Side-chain substitutions in a nanobody and its interface with the target

Our target is the methylated-DNA-[protein]-cysteine S-methyltransferase DNA binding domain-containing protein from Bacteria candidate phyla.

Here is the target sequence: MPVDSFSERVIRVIGKIPKGKAATYGQIAAMVYSPRAARMVGQVLRHLPRRMTAPWHRVINSKGMISIENLNVPKPEQARRLQEEGIAVSFRDGNYWVDLKKYLWNPK

And here is the starting nanobody, numbered sequentially along its chain: QVQLQESGGGLVQAGGSLRLSCAASGSIASADWITWYRQAPGKQREWVATMLKSGSTNYASSVEGRFTLSRDNAKNTVYLQMNSLKPEDTAVYYCNLVRNFKSYWGQGTQVTVSS

Folding the sequences together gives this model.
């Protein structure tokens, strides 16, 4: 039986997202062989220690929106981190948006 | 559903060592991860170190090389060996366990490092 957990696999995949790219929760779920588990990916990110080195800030929802899936970090902080990496982030109707056509990670 | 009890804190001179324990009322082998945090008076709680289910460890830069996580699954206990202690390490140390997307906390143990 593998000793690593779903959470460990999620953390490992998120660590592969390049600087300047974003991934969706569903994309991460598919890459850990649990394609219907996007909500569980969100739960992993929600509980990660804030200063642990995994680049959780590069994960957004399928609409390109920063959602509050990680309760440890305010939306403006995630937006700021993406902007520091060269990802354009727009603000509309109280939400932060990333153009997935431009910034979605394509690992193959 | 999981109770955590920290122990091993105390007063120690700078340069000294302490070993903290976090004993769980249930299996730690099933935990997704176990984390030590610390909180000094008047400061926000800060992350110290995390052990993942596989045994892989991650440390805050301020403690890396001085602190070591380990565990004993048979005793359901995680240890934090703290070496080369500095006055800046003075804090209440908390153990946190995450399992099945639920977070459990101990009540903390005081570590005081005098110069």
């Amino acid at each position: 039986m593998p000793v690593d957990s779903f959470s460990e696999r999620v953390i490992r995949v998120i660590g592969k997202i390049p600087k300047g790219k974003a991934a969706t929760y569903g994309q991460i779920a598919a890459m850990v062989y649990s394609p219907r588990a996007a909500r569980m990916v969100g739960q992993v990110l929600r509980h990660l220690p804030r200063r642990m080195t995994a680049p959780w800030h590069r994960v957004i929802n399928s609409k390109g929106m920063i959602s509050i899936e990680n309760l440890n970090v305010p939306k403006p902080e995630q937006a700021r981190r993406l902007q520091e990496e060269g990802i354009a982030v727009s603000f509309r109707d109280g939400n932060y948006w990333v153009d997935l056509k431009k910034y979605l990670w394509n690992p193959k | 559903q999981v109770q955590l009890q920290e122990s091993g804190g105390g007063l120690v001179q700078a340069g000294g060592s302490l070993r903290l324990s976090c004993a769980a009322s249930g299996s730690i082998a099933s935990a997704d991860w176990i984390t030590w945090y610390r909180q000094a008076p008047g400061k926000q709680r800060e992350w110290v170190a995390t052990m993942l289910k596989s045994g892989s460890t991650n440390y805050a830069s301020s403690v890396e090389g001085r602190f070591t996580l380990s565990r004993d699954n048979a005793k359901n206990t995680v240890y934090l060996q703290m070496n080369s202690l500095k006055p800046e390490d003075t804090a209440v140390y908390y153990c946190n366990l995450v399992r099945n997307f639920k977070s459990y906390w101990g009540q903390g143990t005081q570590v005081t490092v005098s110069s």

Every structure here is predicted, and every verdict on binding is computed from those structures rather than measured.

We begin in the binder's CDR2, where the T50->M substitution is predicted to be neutral for affinity. Threonine already rests against target M52, and methionine reaches target P49 as well. The extra reach brings no evident gain, so the starting nanobody remains our working design.

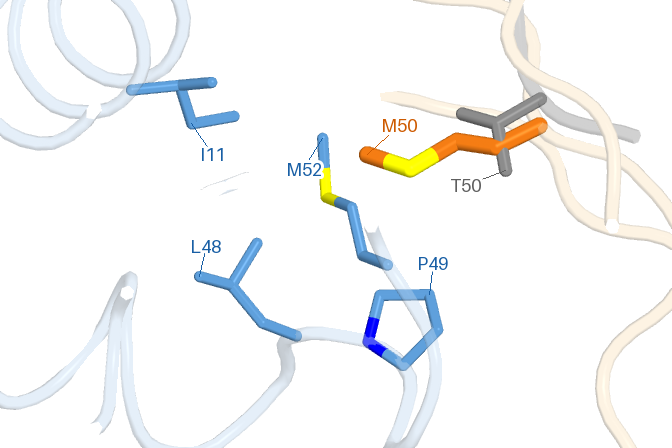
T50->M near target P49 and M52, with the old side chain gray, the new one orange and the target's residues blue. Here and below, any dashes link polar atoms that lie close in one sampled model; only those that persist from model to model count as bonds in the text.

F101->Y, in CDR3, yields a binder predicted to grip the target far less firmly. Phenylalanine lies against M40 and Q43 on a target helix, whereas the tyrosine design cannot be placed reliably. Perhaps the added hydroxyl is costly to bury there.

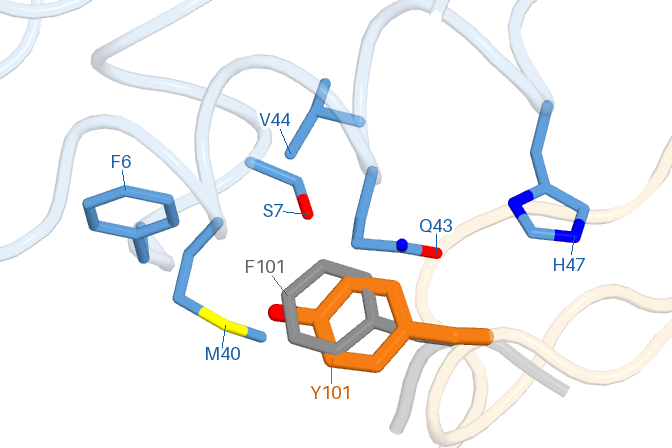
F101->Y with target M40, Q43 and V44.

Now take D32->K in CDR1 together with L52->A in CDR2. Of this variant and the working design, the better predicted binder is the working design, by a wide margin. Binder D32 touches target S7 and binder L52 touches target E8, but the variant has no dependable pose. The charge reversal, the loss of nonpolar bulk or both could be responsible.

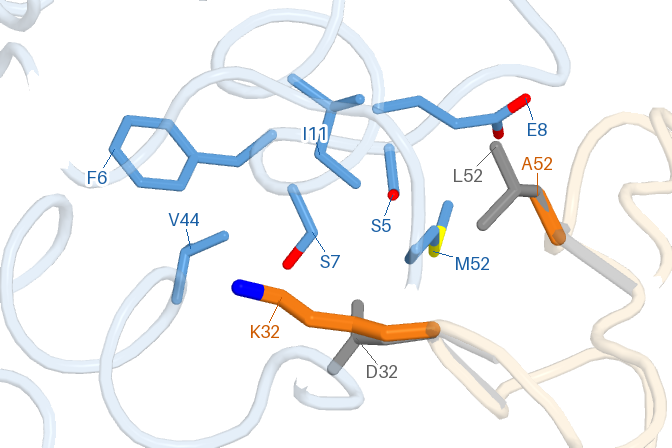
D32->K and L52->A, laid onto the earlier design's pose, near target S7 and E8.

What K53->Q and S54->N together do to predicted binding is weaken it greatly. In the working design, K53 meets target S5, and S54 hydrogen bonds to target E8, with backbone participation too. The variant's placement is uncertain, so we can only suspect that this polar arrangement is disturbed.

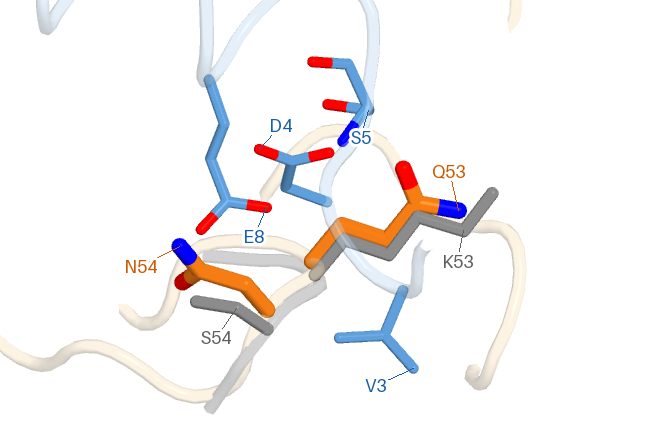
K53->Q and S54->N, laid onto the earlier design's pose, near target D4, S5 and E8.

For the F101->M variant, we'd expect binding to be weaker than the working design's. Methionine still meets target M40 and Q43, though binder D32 loses touch with target S7. A flexible chain may support this pose less well than a rigid ring does.

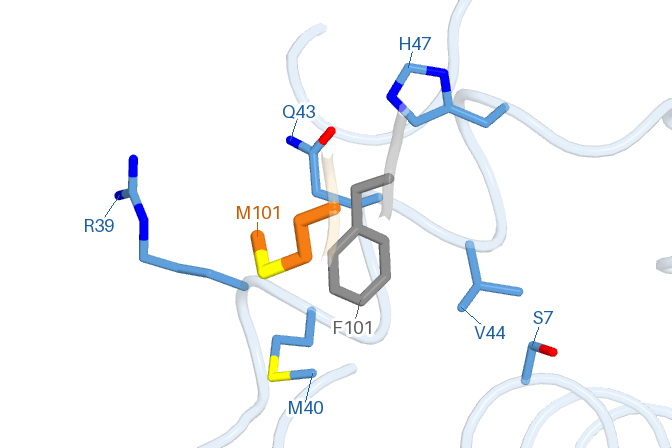
F101->M beside target M40 and Q43.

With F101->R, the binder appears in the prediction to bind far less tightly. No trustworthy pose emerges to show what replaces the ring against target M40 and Q43. A charged group is plausibly unwelcome on this largely nonpolar patch.

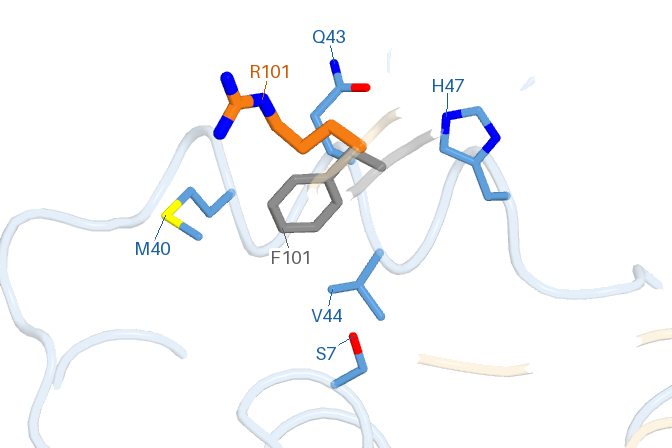
F101->R with target M40, Q43 and H47.

The S54->W substitution sharply reduces predicted affinity. A small serine, hydrogen bonded to target E8, gives way to a bulky indole, and the complex becomes uncertain. Crowding or lost hydrogen bonding could account for that.

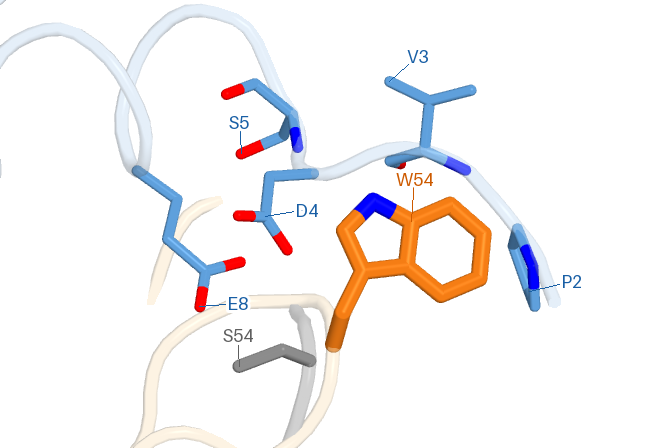
S54->W near target D4, S5 and E8.

S54->G yields a design modelled to hold the target much less firmly, again without a reliable pose. Glycine cannot crowd anything, so bulk is not the whole story at this position. It does remove the hydroxyl available to target E8, and it may loosen the loop.

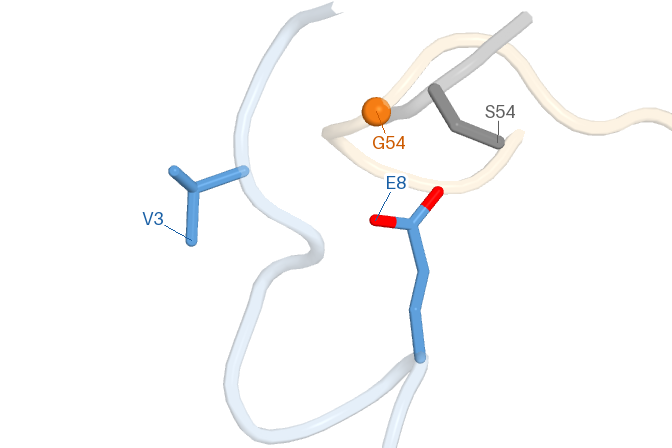
S54->G with target V3 and E8.

Between the working design and the F101->G variant, the predicted better binder is the working design, by far. Glycine leaves no side chain to cover target M40 and Q43, which probably explains why no convincing complex emerges.

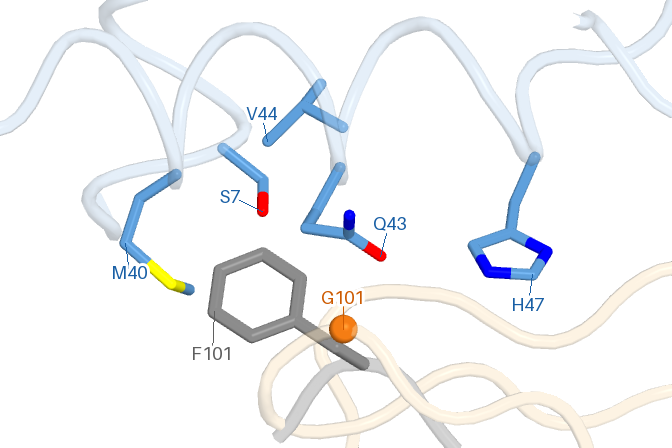
F101->G beside target M40, Q43 and V44.

What W33->M, in CDR1, does to computed binding is weaken it. Tryptophan spans target S7, I11, V44, H47 and L48, while methionine keeps only H47 and L48. The broad ring seems valuable because it bridges two helical stretches of the target.

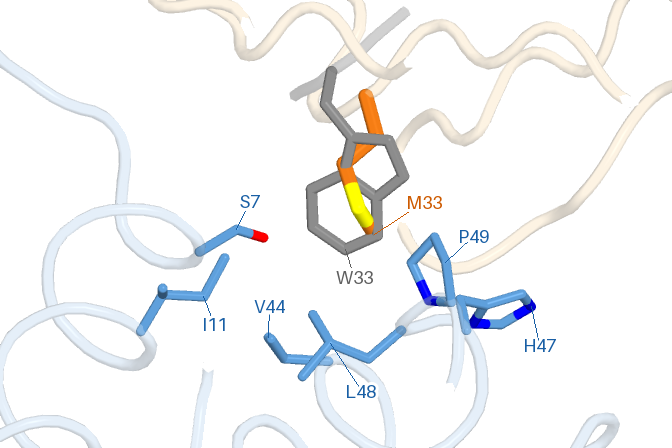
W33->M among target S7, I11, V44, H47 and L48.

For N58->S, in CDR2, we'd expect binding on par with the working design's. Asparagine leans on target M52 and the shorter serine only grazes it, suggesting that the asparagine contact contributes little. We still keep the starting sequence.

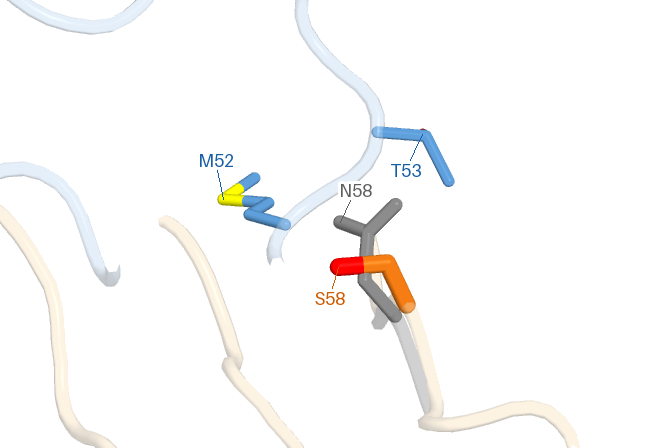
N58->S near target M52 and T53.

With S54->E and, in CDR3, S103->G, the modelled binder appears to bind far less tightly. Binder S54 hydrogen bonds to target E8 and binder S103 only brushes target H47, while the variant cannot be positioned with confidence. Glutamate may be repelled by the acidic target D4 and E8, although we cannot separate that from any effect of the glycine.

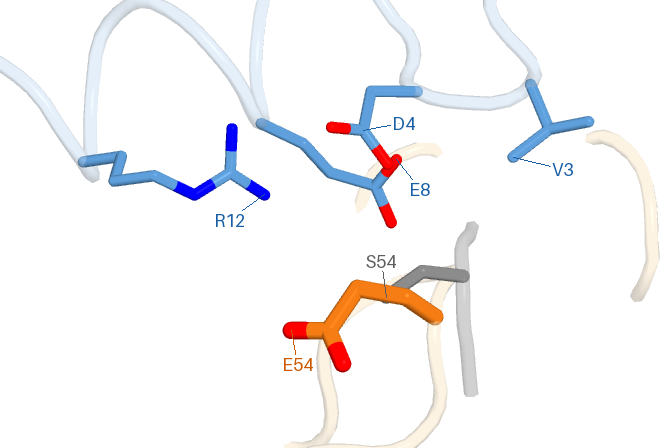
S54->E near target D4, E8 and R12.

The N58->H substitution enhances predicted affinity. Like asparagine, histidine sits against target M52, and its flat ring may suit methionine better than an amide does. Elsewhere, target V44 trades binder W33 for binder F101, while binder D32 and K53 lose target S7 and S5, respectively. These contacts alone don't explain the gain. We carry H58 forward in the working design.

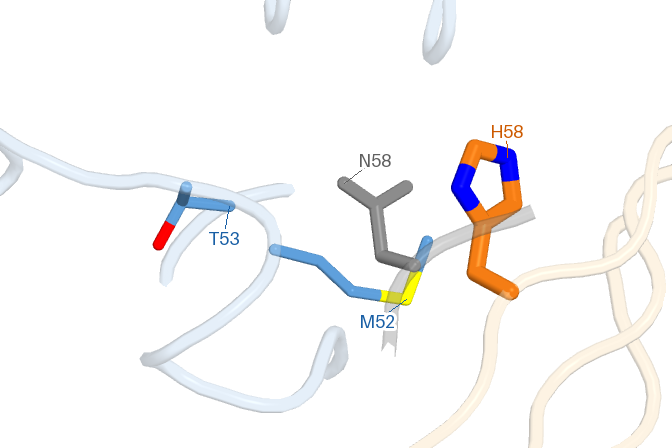
N58->H near target M52 and T53.

L52->T with F101->Y yields a binder predicted to grip much less firmly than this new working design. Binder L52 lies against target E8 and M52, and binder F101 against target M40, Q43 and V44, but the variant finds no dependable pose. Both substitutions put a hydroxyl on a nonpolar contact. Tyrosine alone is already damaging in the starting design, so we learn little about the threonine.

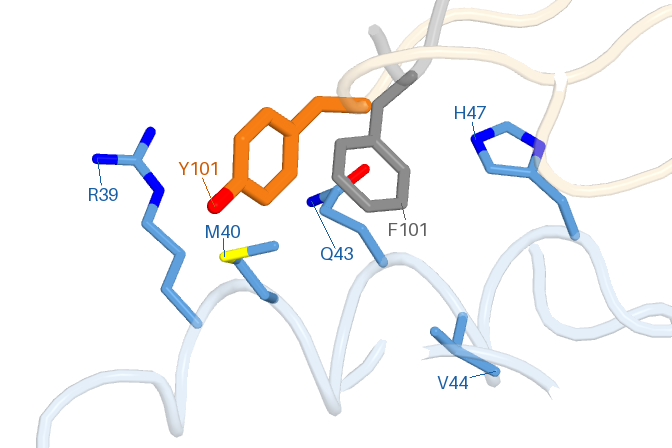
F101->Y beside target M40, Q43 and V44.

Of the working design and the T50->P variant, the better computed binder is the working design, by a long way. Threonine touches target M52, and where proline would sit is unclear. Proline restricts the backbone and removes its amide hydrogen, so it may distort the strand leading into the CDR2 loop.

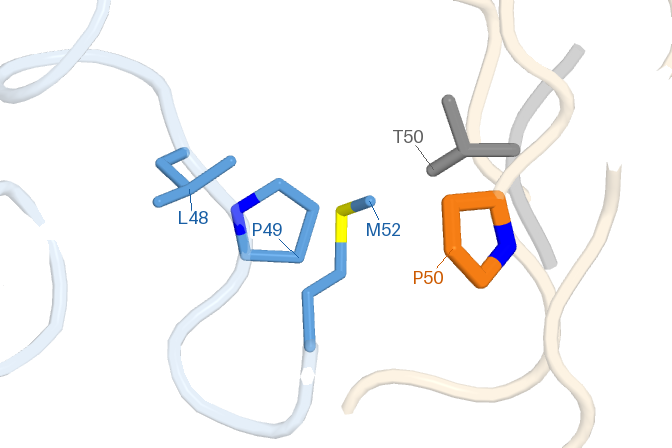
T50->P near target L48, P49 and M52.

What L52->F does to predicted binding is strengthen it. Phenylalanine keeps leucine's contacts with target E8 and M52 and adds target I11 and L48, so the larger ring seems to fill a nonpolar space more completely. Binder F101 also gains a backbone hydrogen bond to target H47. F52 joins H58 in the working design.

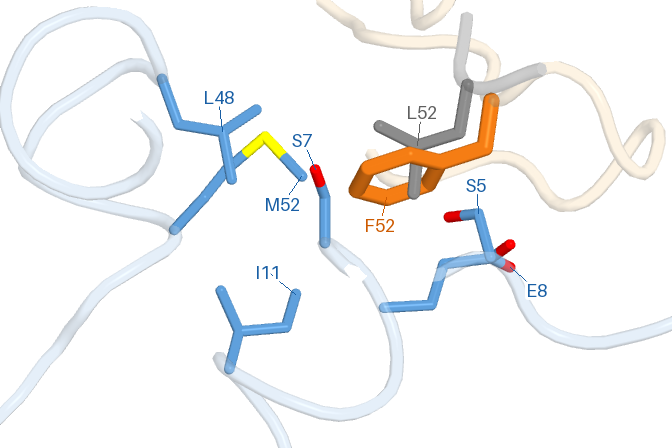
L52->F among target E8, I11, L48 and M52.

For the design with S54->R and F101->W, we'd expect binding stronger than the working design's. Where serine hydrogen bonds to target E8, arginine makes a salt bridge and a backbone hydrogen bond with target D4, plus a hydrogen bond to target S5. Tryptophan keeps phenylalanine's contacts and spreads onto target V3 and H47. Nearby, binder D32 picks up target V3, and binder F52 and K53 pick up target D4, though F52 lets go of target I11. Complementary charge and a broader ring are both plausible contributors, but neither is tested alone. We carry both forward.

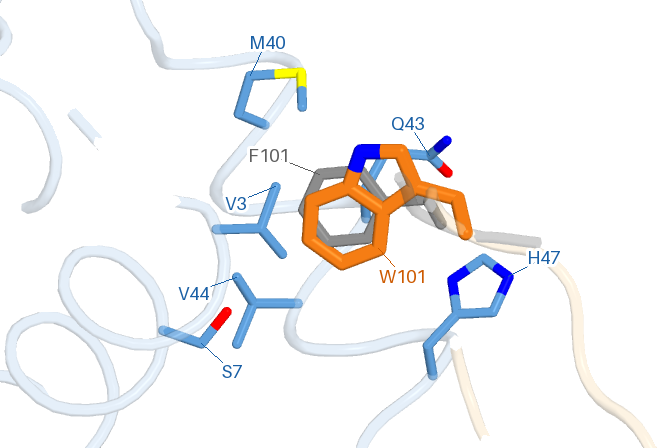
F101->W with target V3, M40, Q43, V44 and H47.

With T50->L, the binder appears in the model to bind about as tightly as before. Leucine keeps threonine's contact with target M52 and adds target P49, while binder R54 settles against target D4 and S5. As with methionine here, more contact brings no clear benefit, and we keep threonine.

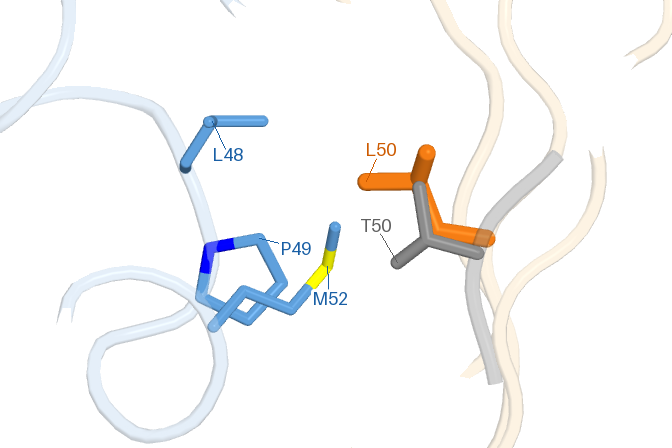
T50->L near target L48, P49 and M52.

The W101->L substitution is roughly neutral for predicted affinity. Leucine retains target Q43 and V44 and the backbone hydrogen bond to target H47, but no longer lies against V3, M40 or H47. Binder H58 also loses a hydrogen bond to target E8. The contacts don't explain why these losses cost so little, though the large ring seems dispensable in this setting. The working design keeps tryptophan.

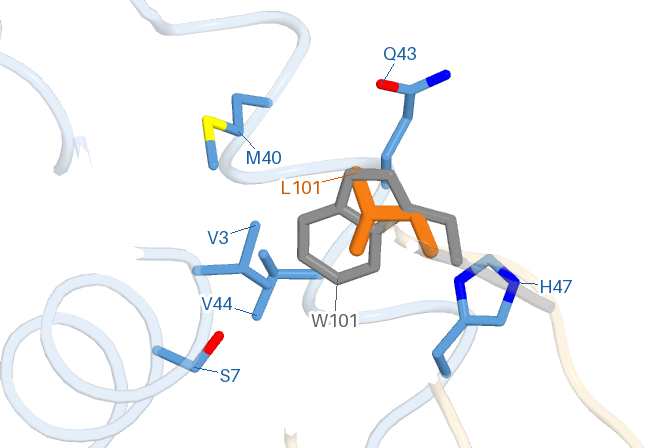
W101->L with target V3, M40, Q43, V44 and H47.

So our best design carries L52->F, S54->R, N58->H and F101->W. It is predicted to bind far better than the starting nanobody, with a confidently modelled interface.

Here is its sequence: QVQLQESGGGLVQAGGSLRLSCAASGSIASADWITWYRQAPGKQREWVATMFKRGSTHYASSVEGRFTLSRDNAKNTVYLQMNSLKPEDTAVYYCNLVRNWKSYWGQGTQVTVSS

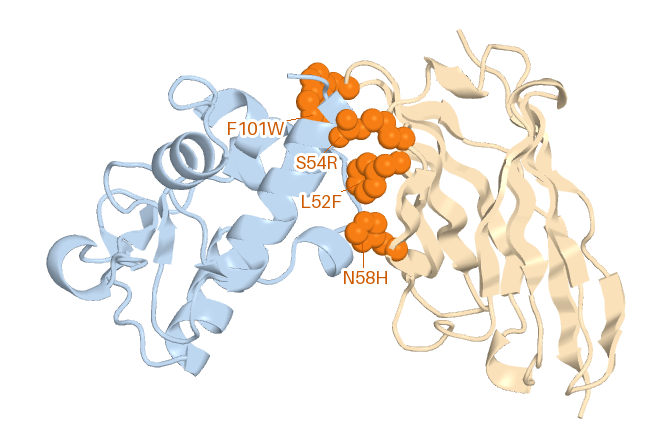
The whole final complex, with the target pale blue, the binder pale orange and the side chains that differ from the start as orange spheres.

What, then, does this target want from a binder? The predictions favor broad nonpolar side chains over the target stretch from M40 to M52. Binder W33 bridges target S7, H47 and L48, binder F52 reaches target L48 and M52, and the framework residues Y37 and W47, which are never varied, cover target P49. At binder position 101, they favor a substantial hydrophobic residue. Tryptophan and leucine do about equally well in the final setting, whereas in the starting design methionine falls short of phenylalanine, and tyrosine, arginine and glycine fall far short.

Beside that patch, the acidic target D4 and E8 call for well-placed hydrogen bond donors and positive charge. In the best design, binder R54 pairs with target D4, and binder S56 and H58 hydrogen bond to target E8, with the histidine also resting on target M52. The predictions disfavor tryptophan or glycine at binder position 54, and glutamate and asparagine there are suspect, though seen only alongside other substitutions. The same caution applies to small residues at binder position 52. Binder position 50 is more forgiving: threonine, methionine and leucine are all predicted to serve, and proline is the one to avoid.